The target was a PCNA-interacting partner from Annelida, and the sequence used may be just one domain of the protein.

Target sequence: LKLYAEQLILSYLELLVNSRNELSLATVINVPDRDIDHQSFTHIKHEAAKRNLSIYQTILSFITRIRLGGKSYAPPSDNPLTNHIKGLSEFVDVLNKLHSILEE

The starting design was a 67-residue minibinder: MSRKRLIKIIAFIYDFLLEYGERKKEKIKRRRDDDDDDDEDAEEEIDEFLRSLDRFYFKLAARIAAL

The site was a largely hydrophobic surface formed by the target's helical stretches A5 to L16 and V94 to L102, together with loop residues K2 to Y4, V31 to D33 and E104. The binder met it with two helices. All structures and outcomes here were computed, so they describe predicted binding and not measured binding. Each round tested a swap in the binder against the baseline, the best design up to that point.

In the first round, M1S was predicted to bind better. The binder's N-terminal methionine had rested against target L102, whereas serine made no lasting contact, and binder R5 lost its hydrogen bond to the L102 backbone. These losses did not explain the gain, but S1 entered the baseline.

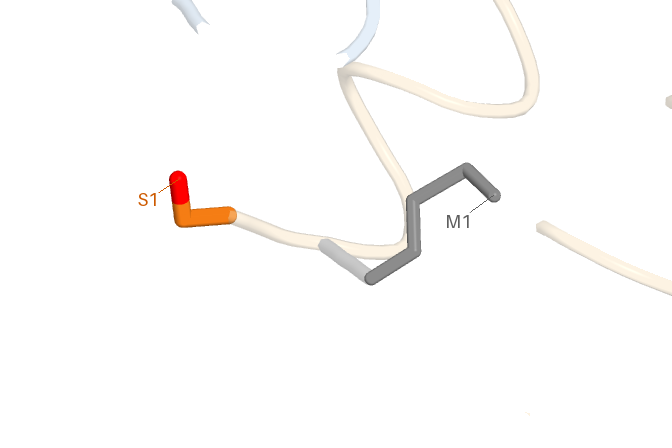
M1S is shown with the old binder laid onto the new pose, the old side chain gray and the new one orange; target residues, blue in close-ups, are too distant to be drawn here. The close-ups each come from a single predicted structure, whose polar contacts are dashed; only those that persist from model to model count as bonds in the text.

L60Q, in the second helix, was predicted to be very harmful. Leucine had only grazed target I9, and glutamine had no persistent partner on the target. Binder I10 also came away from target L13. So little direct contact was involved that the leucine may have mattered mainly for holding the binder's helices together.

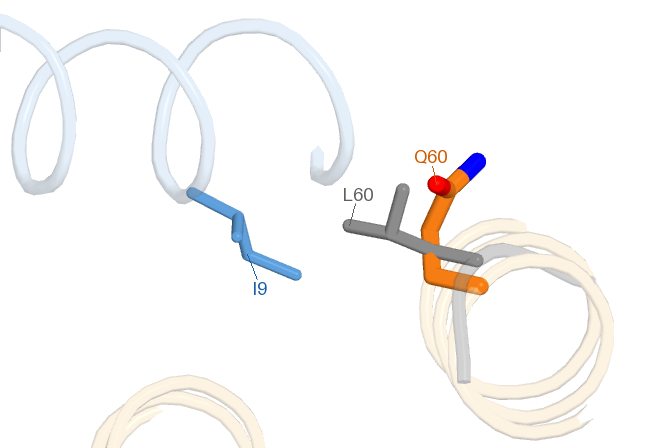
L60Q is shown beside target I9.

Y20R was also predicted to bind much worse. This first-helix tyrosine had lain against target L3, V31, P32 and D33 and hydrogen-bonded to D33. Arginine kept only P32 and formed a salt bridge with target E90, while binder I9, I10 and F16 lost contact with target L16, L13 and Y12, respectively. A new charge pair apparently could not replace a broad ring against the loop.

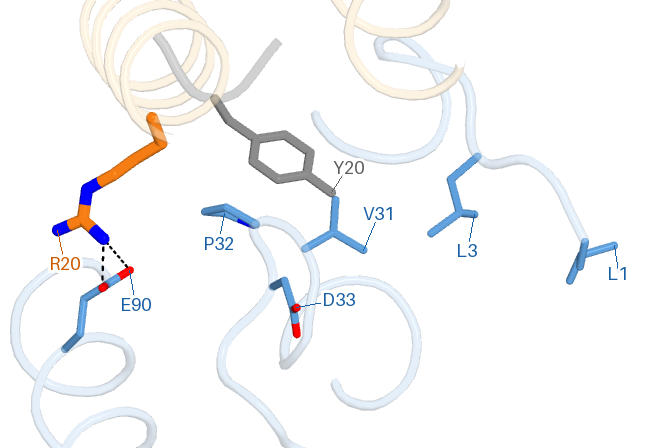
Y20R is shown with target L3, V31, P32, D33 and E90.

The next swap, S52L in the second helix, was predicted to be harmful. Serine had brushed target A5, and leucine reached Y4 and A5 only lightly. The added hydrophobic bulk thus found little to bury itself against, though the contacts gave no clear cause for the decline.

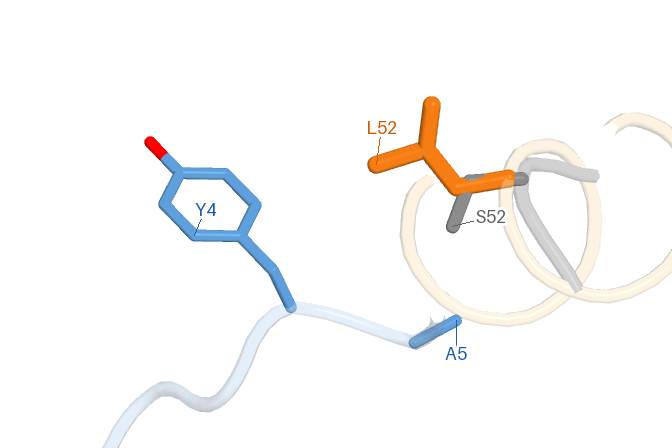
S52L is shown near target Y4 and A5.

With F56N, the design was predicted to bind far worse. The phenylalanine, on the second helix, had covered target E6, I9 and L10, but asparagine reached only E6. Binder I9 also lost target L16. A small polar side chain probably left the hydrophobic pair I9 and L10 poorly covered.

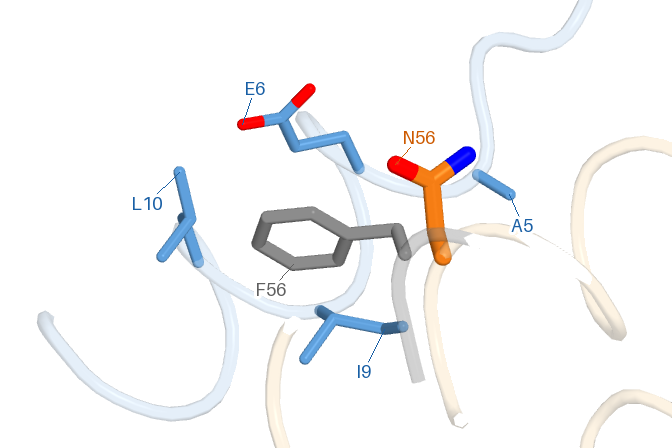
F56N is shown with target A5, E6, I9 and L10.

One helical turn earlier, L53A was predicted to be strongly harmful. Leucine had sat against target A5 and I9, while alanine scarcely reached A5. Binder L17 picked up target I9, but binder Y20 lost its close packing with D33 and binder F49 lost L3. The shorter side chain likely left a gap that this rearrangement could not make good.

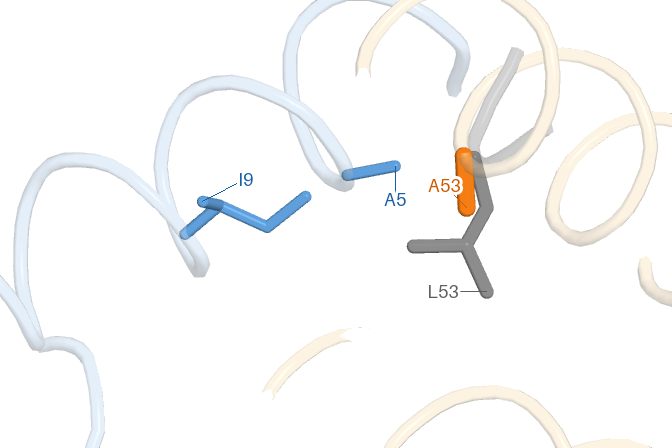
L53A is shown with target A5 and I9.

F12L, in the first helix, gave a design predicted to bind much worse. Phenylalanine had spanned target K97, L98 and I101, and leucine kept K97 and L98 alone. Binder R5 moved against I101, and binder I9 lost target L16. Hydrophobic character alone seemed insufficient here without the reach of the ring.

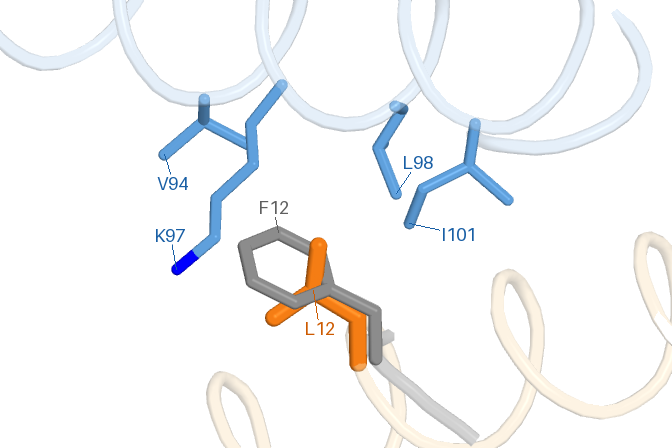
F12L is shown with target V94, K97, L98 and I101.

L17M was predicted to do substantial harm. Methionine kept this first-helix position's contact with target L8 and added Y12 and V31, but binder I9 and I10 lost target L16 and L13. The longer side chain may have gained its new neighbors by shifting the helix out of its fit elsewhere.

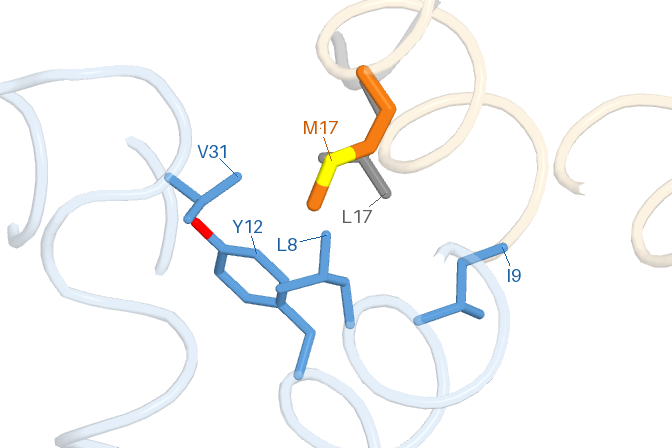
L17M is shown with target L8, I9, Y12 and V31.

For F16W, binding was predicted to be far worse. The first-helix phenylalanine had nestled among target Y12, P32 and V94, where separate parts of the target chain meet. The tryptophan variant could not be placed reliably, so its contacts were unknown. The larger ring may simply have been too big for the space.

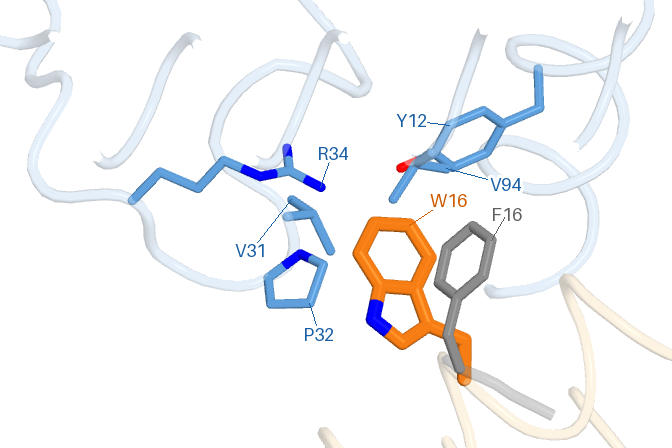
F16W is shown with target Y12, V31, P32, R34 and V94.

F49L, in the second helix, was predicted to bind worse. Phenylalanine had stretched across target L3, Y4, A5 and L8, of which leucine retained only L3. Binder S52 moved in against Y4 and A5 and hydrogen-bonded to the A5 backbone, but binder Y20 lost V31 and F56 lost L10. The serine seemed at best a partial substitute for the ring's coverage.

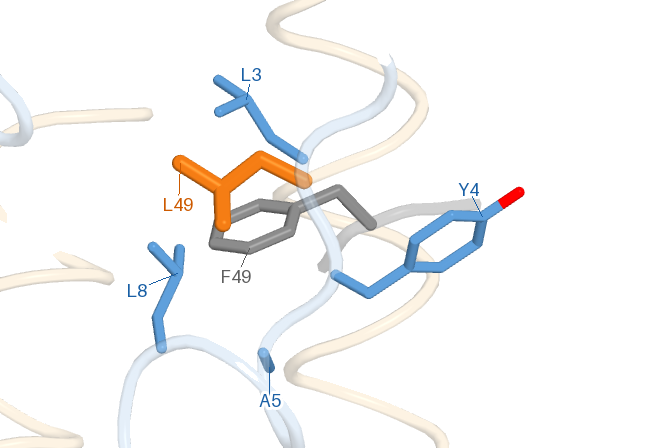
F49L is shown with target L3, Y4, A5 and L8.

S52D was predicted to be helpful. Like serine, aspartate only skimmed target A5, and the one gain was distant: binder R5 recovered its hydrogen bond to the target's L102 backbone. The contacts did not settle the cause. Aspartate can interact favorably with the start of a helix, such as the one near target A5, which leucine could not have done. D52 joined S1 in the baseline.

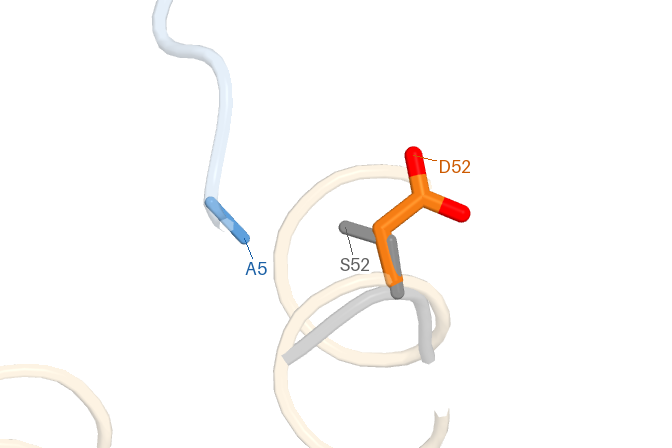
S52D is shown beside target A5.

R5Y, early in the first helix, was predicted to bind much worse. Arginine had lain along target L102 and E104 and hydrogen-bonded to the backbone of each. Tyrosine kept these interactions with E104 only. A rigid, bulky ring may have fitted poorly at this end of the site.

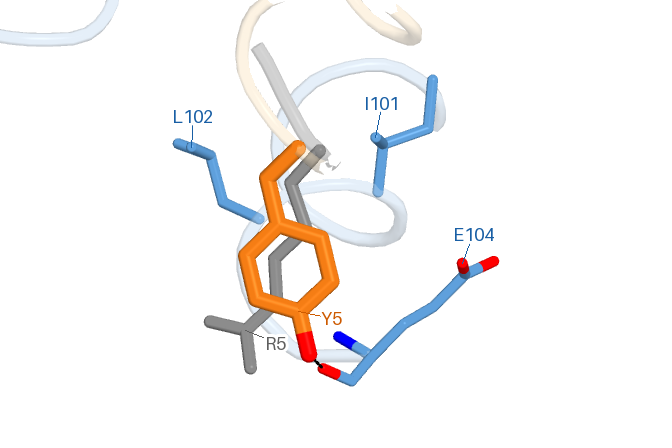
R5Y is shown with target I101, L102 and E104.

The swap F12A was predicted to be very harmful. In place of the ring's contacts with target K97, L98 and I101, alanine made only glancing ones with L98 and I101. Binder R5 and I9 also slipped from target L102 and L16, respectively. Together with F12L, this suggested that the position needed a large hydrophobic surface.

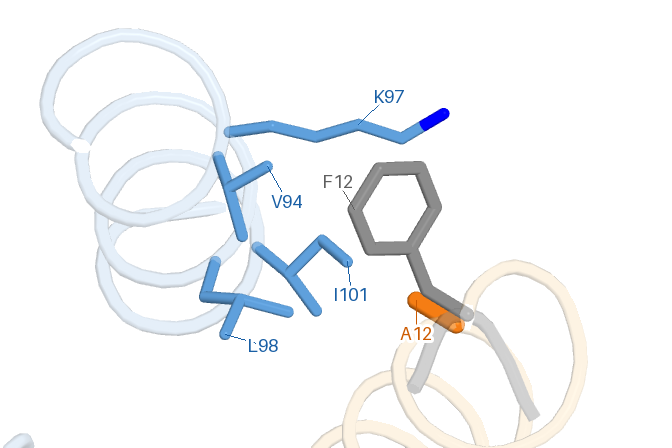
F12A is shown with target V94, K97, L98 and I101.

I10F, in the first helix, was predicted to bind far worse. Phenylalanine kept isoleucine's contact with target L13 and added target I9, while binder R5 lost its hydrogen bond to the L102 backbone. The extra contact brought no benefit, perhaps because the ring crowded a space suited to a compact side chain.

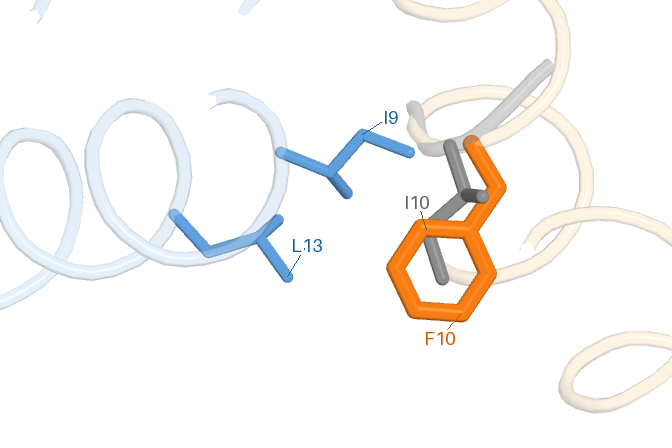
I10F is shown with target I9 and L13.

R5S was predicted to be harmless, leaving binding about the same. Serine gave up arginine's contacts with target L102 and E104 and instead hydrogen-bonded to the backbone of I101. Neither arginine's charge nor its length therefore appeared essential, which pointed to ring bulk as the likelier problem in R5Y. The baseline kept R5.

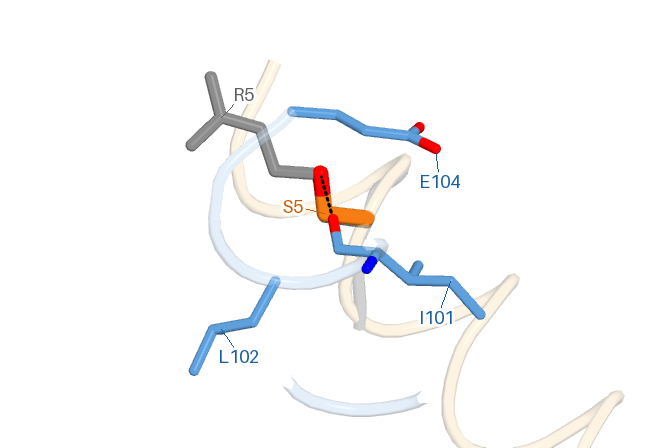
R5S is shown with target I101, L102 and E104.

Y20W made little difference to predicted binding. Tryptophan lost target L3 but preserved the contacts with V31, P32 and D33, including the hydrogen bond to D33. Binder K24 gained a salt bridge with D33, and binder R5 lost its packing with L102. In contrast to arginine, another aromatic hydrogen-bond donor seemed able to do tyrosine's job. Y20 was retained.

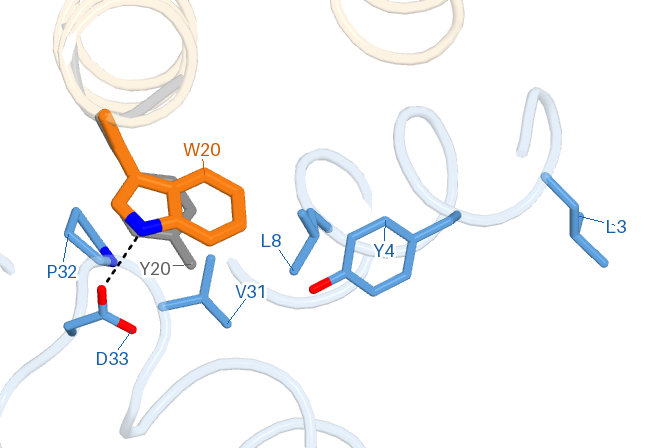
Y20W is shown with target L3, Y4, L8, V31, P32 and D33.

With I9V in its first helix, the binder was predicted to bind better. Valine kept target I101 and L102 but no longer reached L16, and binder K8 lost target I101. A slightly smaller side chain may have let the helix settle more comfortably, although the contacts did not show this. Evidently the L16 contact, also lost in several earlier rounds, was not essential in itself. V9 was carried forward.

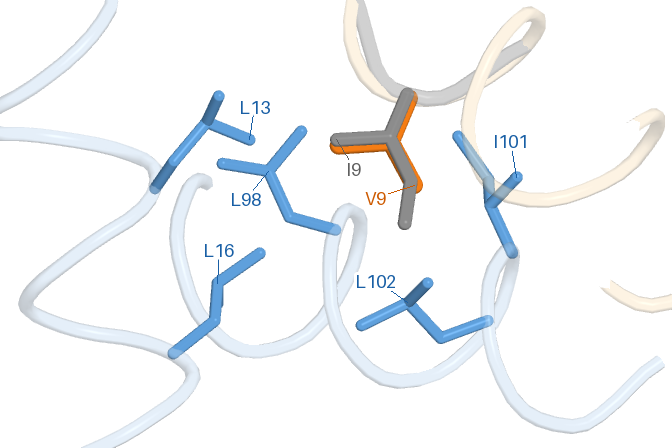
I9V is shown with target L13, L16, L98, I101 and L102.

F49V was predicted to be severely harmful. In this baseline the phenylalanine rested on target A5 and L8, whereas valine made only faint contact with L3 and A5. Both leucine and valine had thus lost L8, suggesting that the position needed the ring's reach. Valine's poor fit to helical structure may have added to the cost.

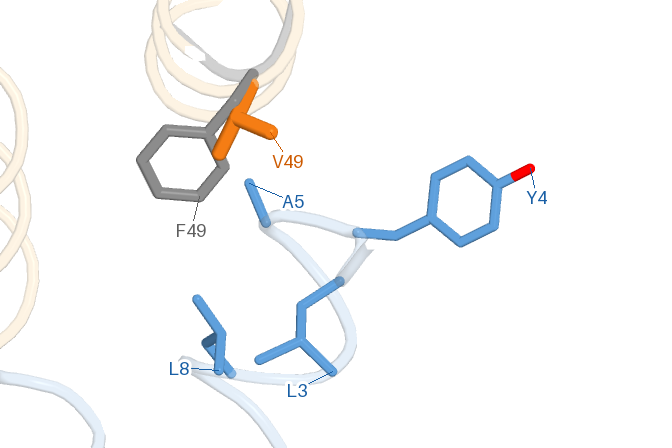
F49V is shown with target L3, Y4, A5 and L8.

I10M was predicted to bind worse. Methionine contacted target L13 just as isoleucine had, so the contacts offered no explanation. Taken with I10F, the result suggested that isoleucine's compact, branched shape suited this position better than a longer or bulkier one.

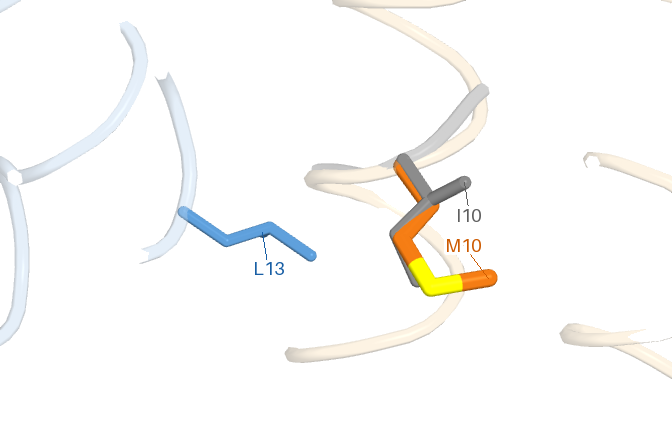
I10M is shown beside target L13.

The best design overall was the product of round 17, carrying M1S+I9V+S52D. It was predicted to bind far better than the starting design, and its interface was modelled with confidence.

Final sequence: SSRKRLIKVIAFIYDFLLEYGERKKEKIKRRRDDDDDDDEDAEEEIDEFLRDLDRFYFKLAARIAAL

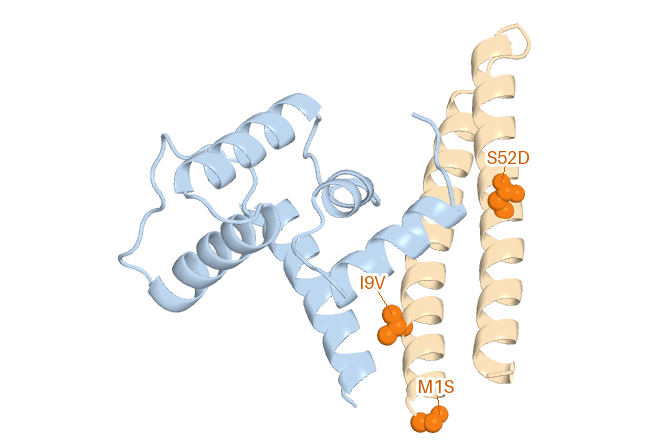
The final complex is shown with the target pale blue, the binder pale orange and the side chains that differ from the start as orange spheres.

For this target, the predictions favored a hydrophobic interface of closely matched side-chain sizes. On the binder's first helix, that meant F12 against target K97, L98 and I101, F16 among target Y12, P32 and V94, and an aromatic hydrogen-bond donor, tyrosine or tryptophan, at position 20 against the target's V31 to D33 loop. Aliphatic residues filled the spaces between: binder V9 against target I101 and L102, I10 against L13, and L17 against L8. Binder I13, which was never varied, sat centrally against target I9, Y12, L13 and L98. On the second helix, the predictions favored F49 over target A5 and L8, L53 over A5 and I9, and F56 over E6, I9 and L10, with leucine kept at position 60 despite its slight contact.

At the rim, the predictions favored polar residues: serine at binder position 1, arginine or serine at 5, and aspartate at 52. They argued against shrinking binder residues 12, 49, 53 or 56, lengthening or enlarging 10, 16 or 17, and placing a ring at 5, leucine at 52, arginine at 20 or glutamine at 60. Added contacts alone were a poor guide to predicted binding, since the gains came from modest swaps around an intact set of aromatic anchors.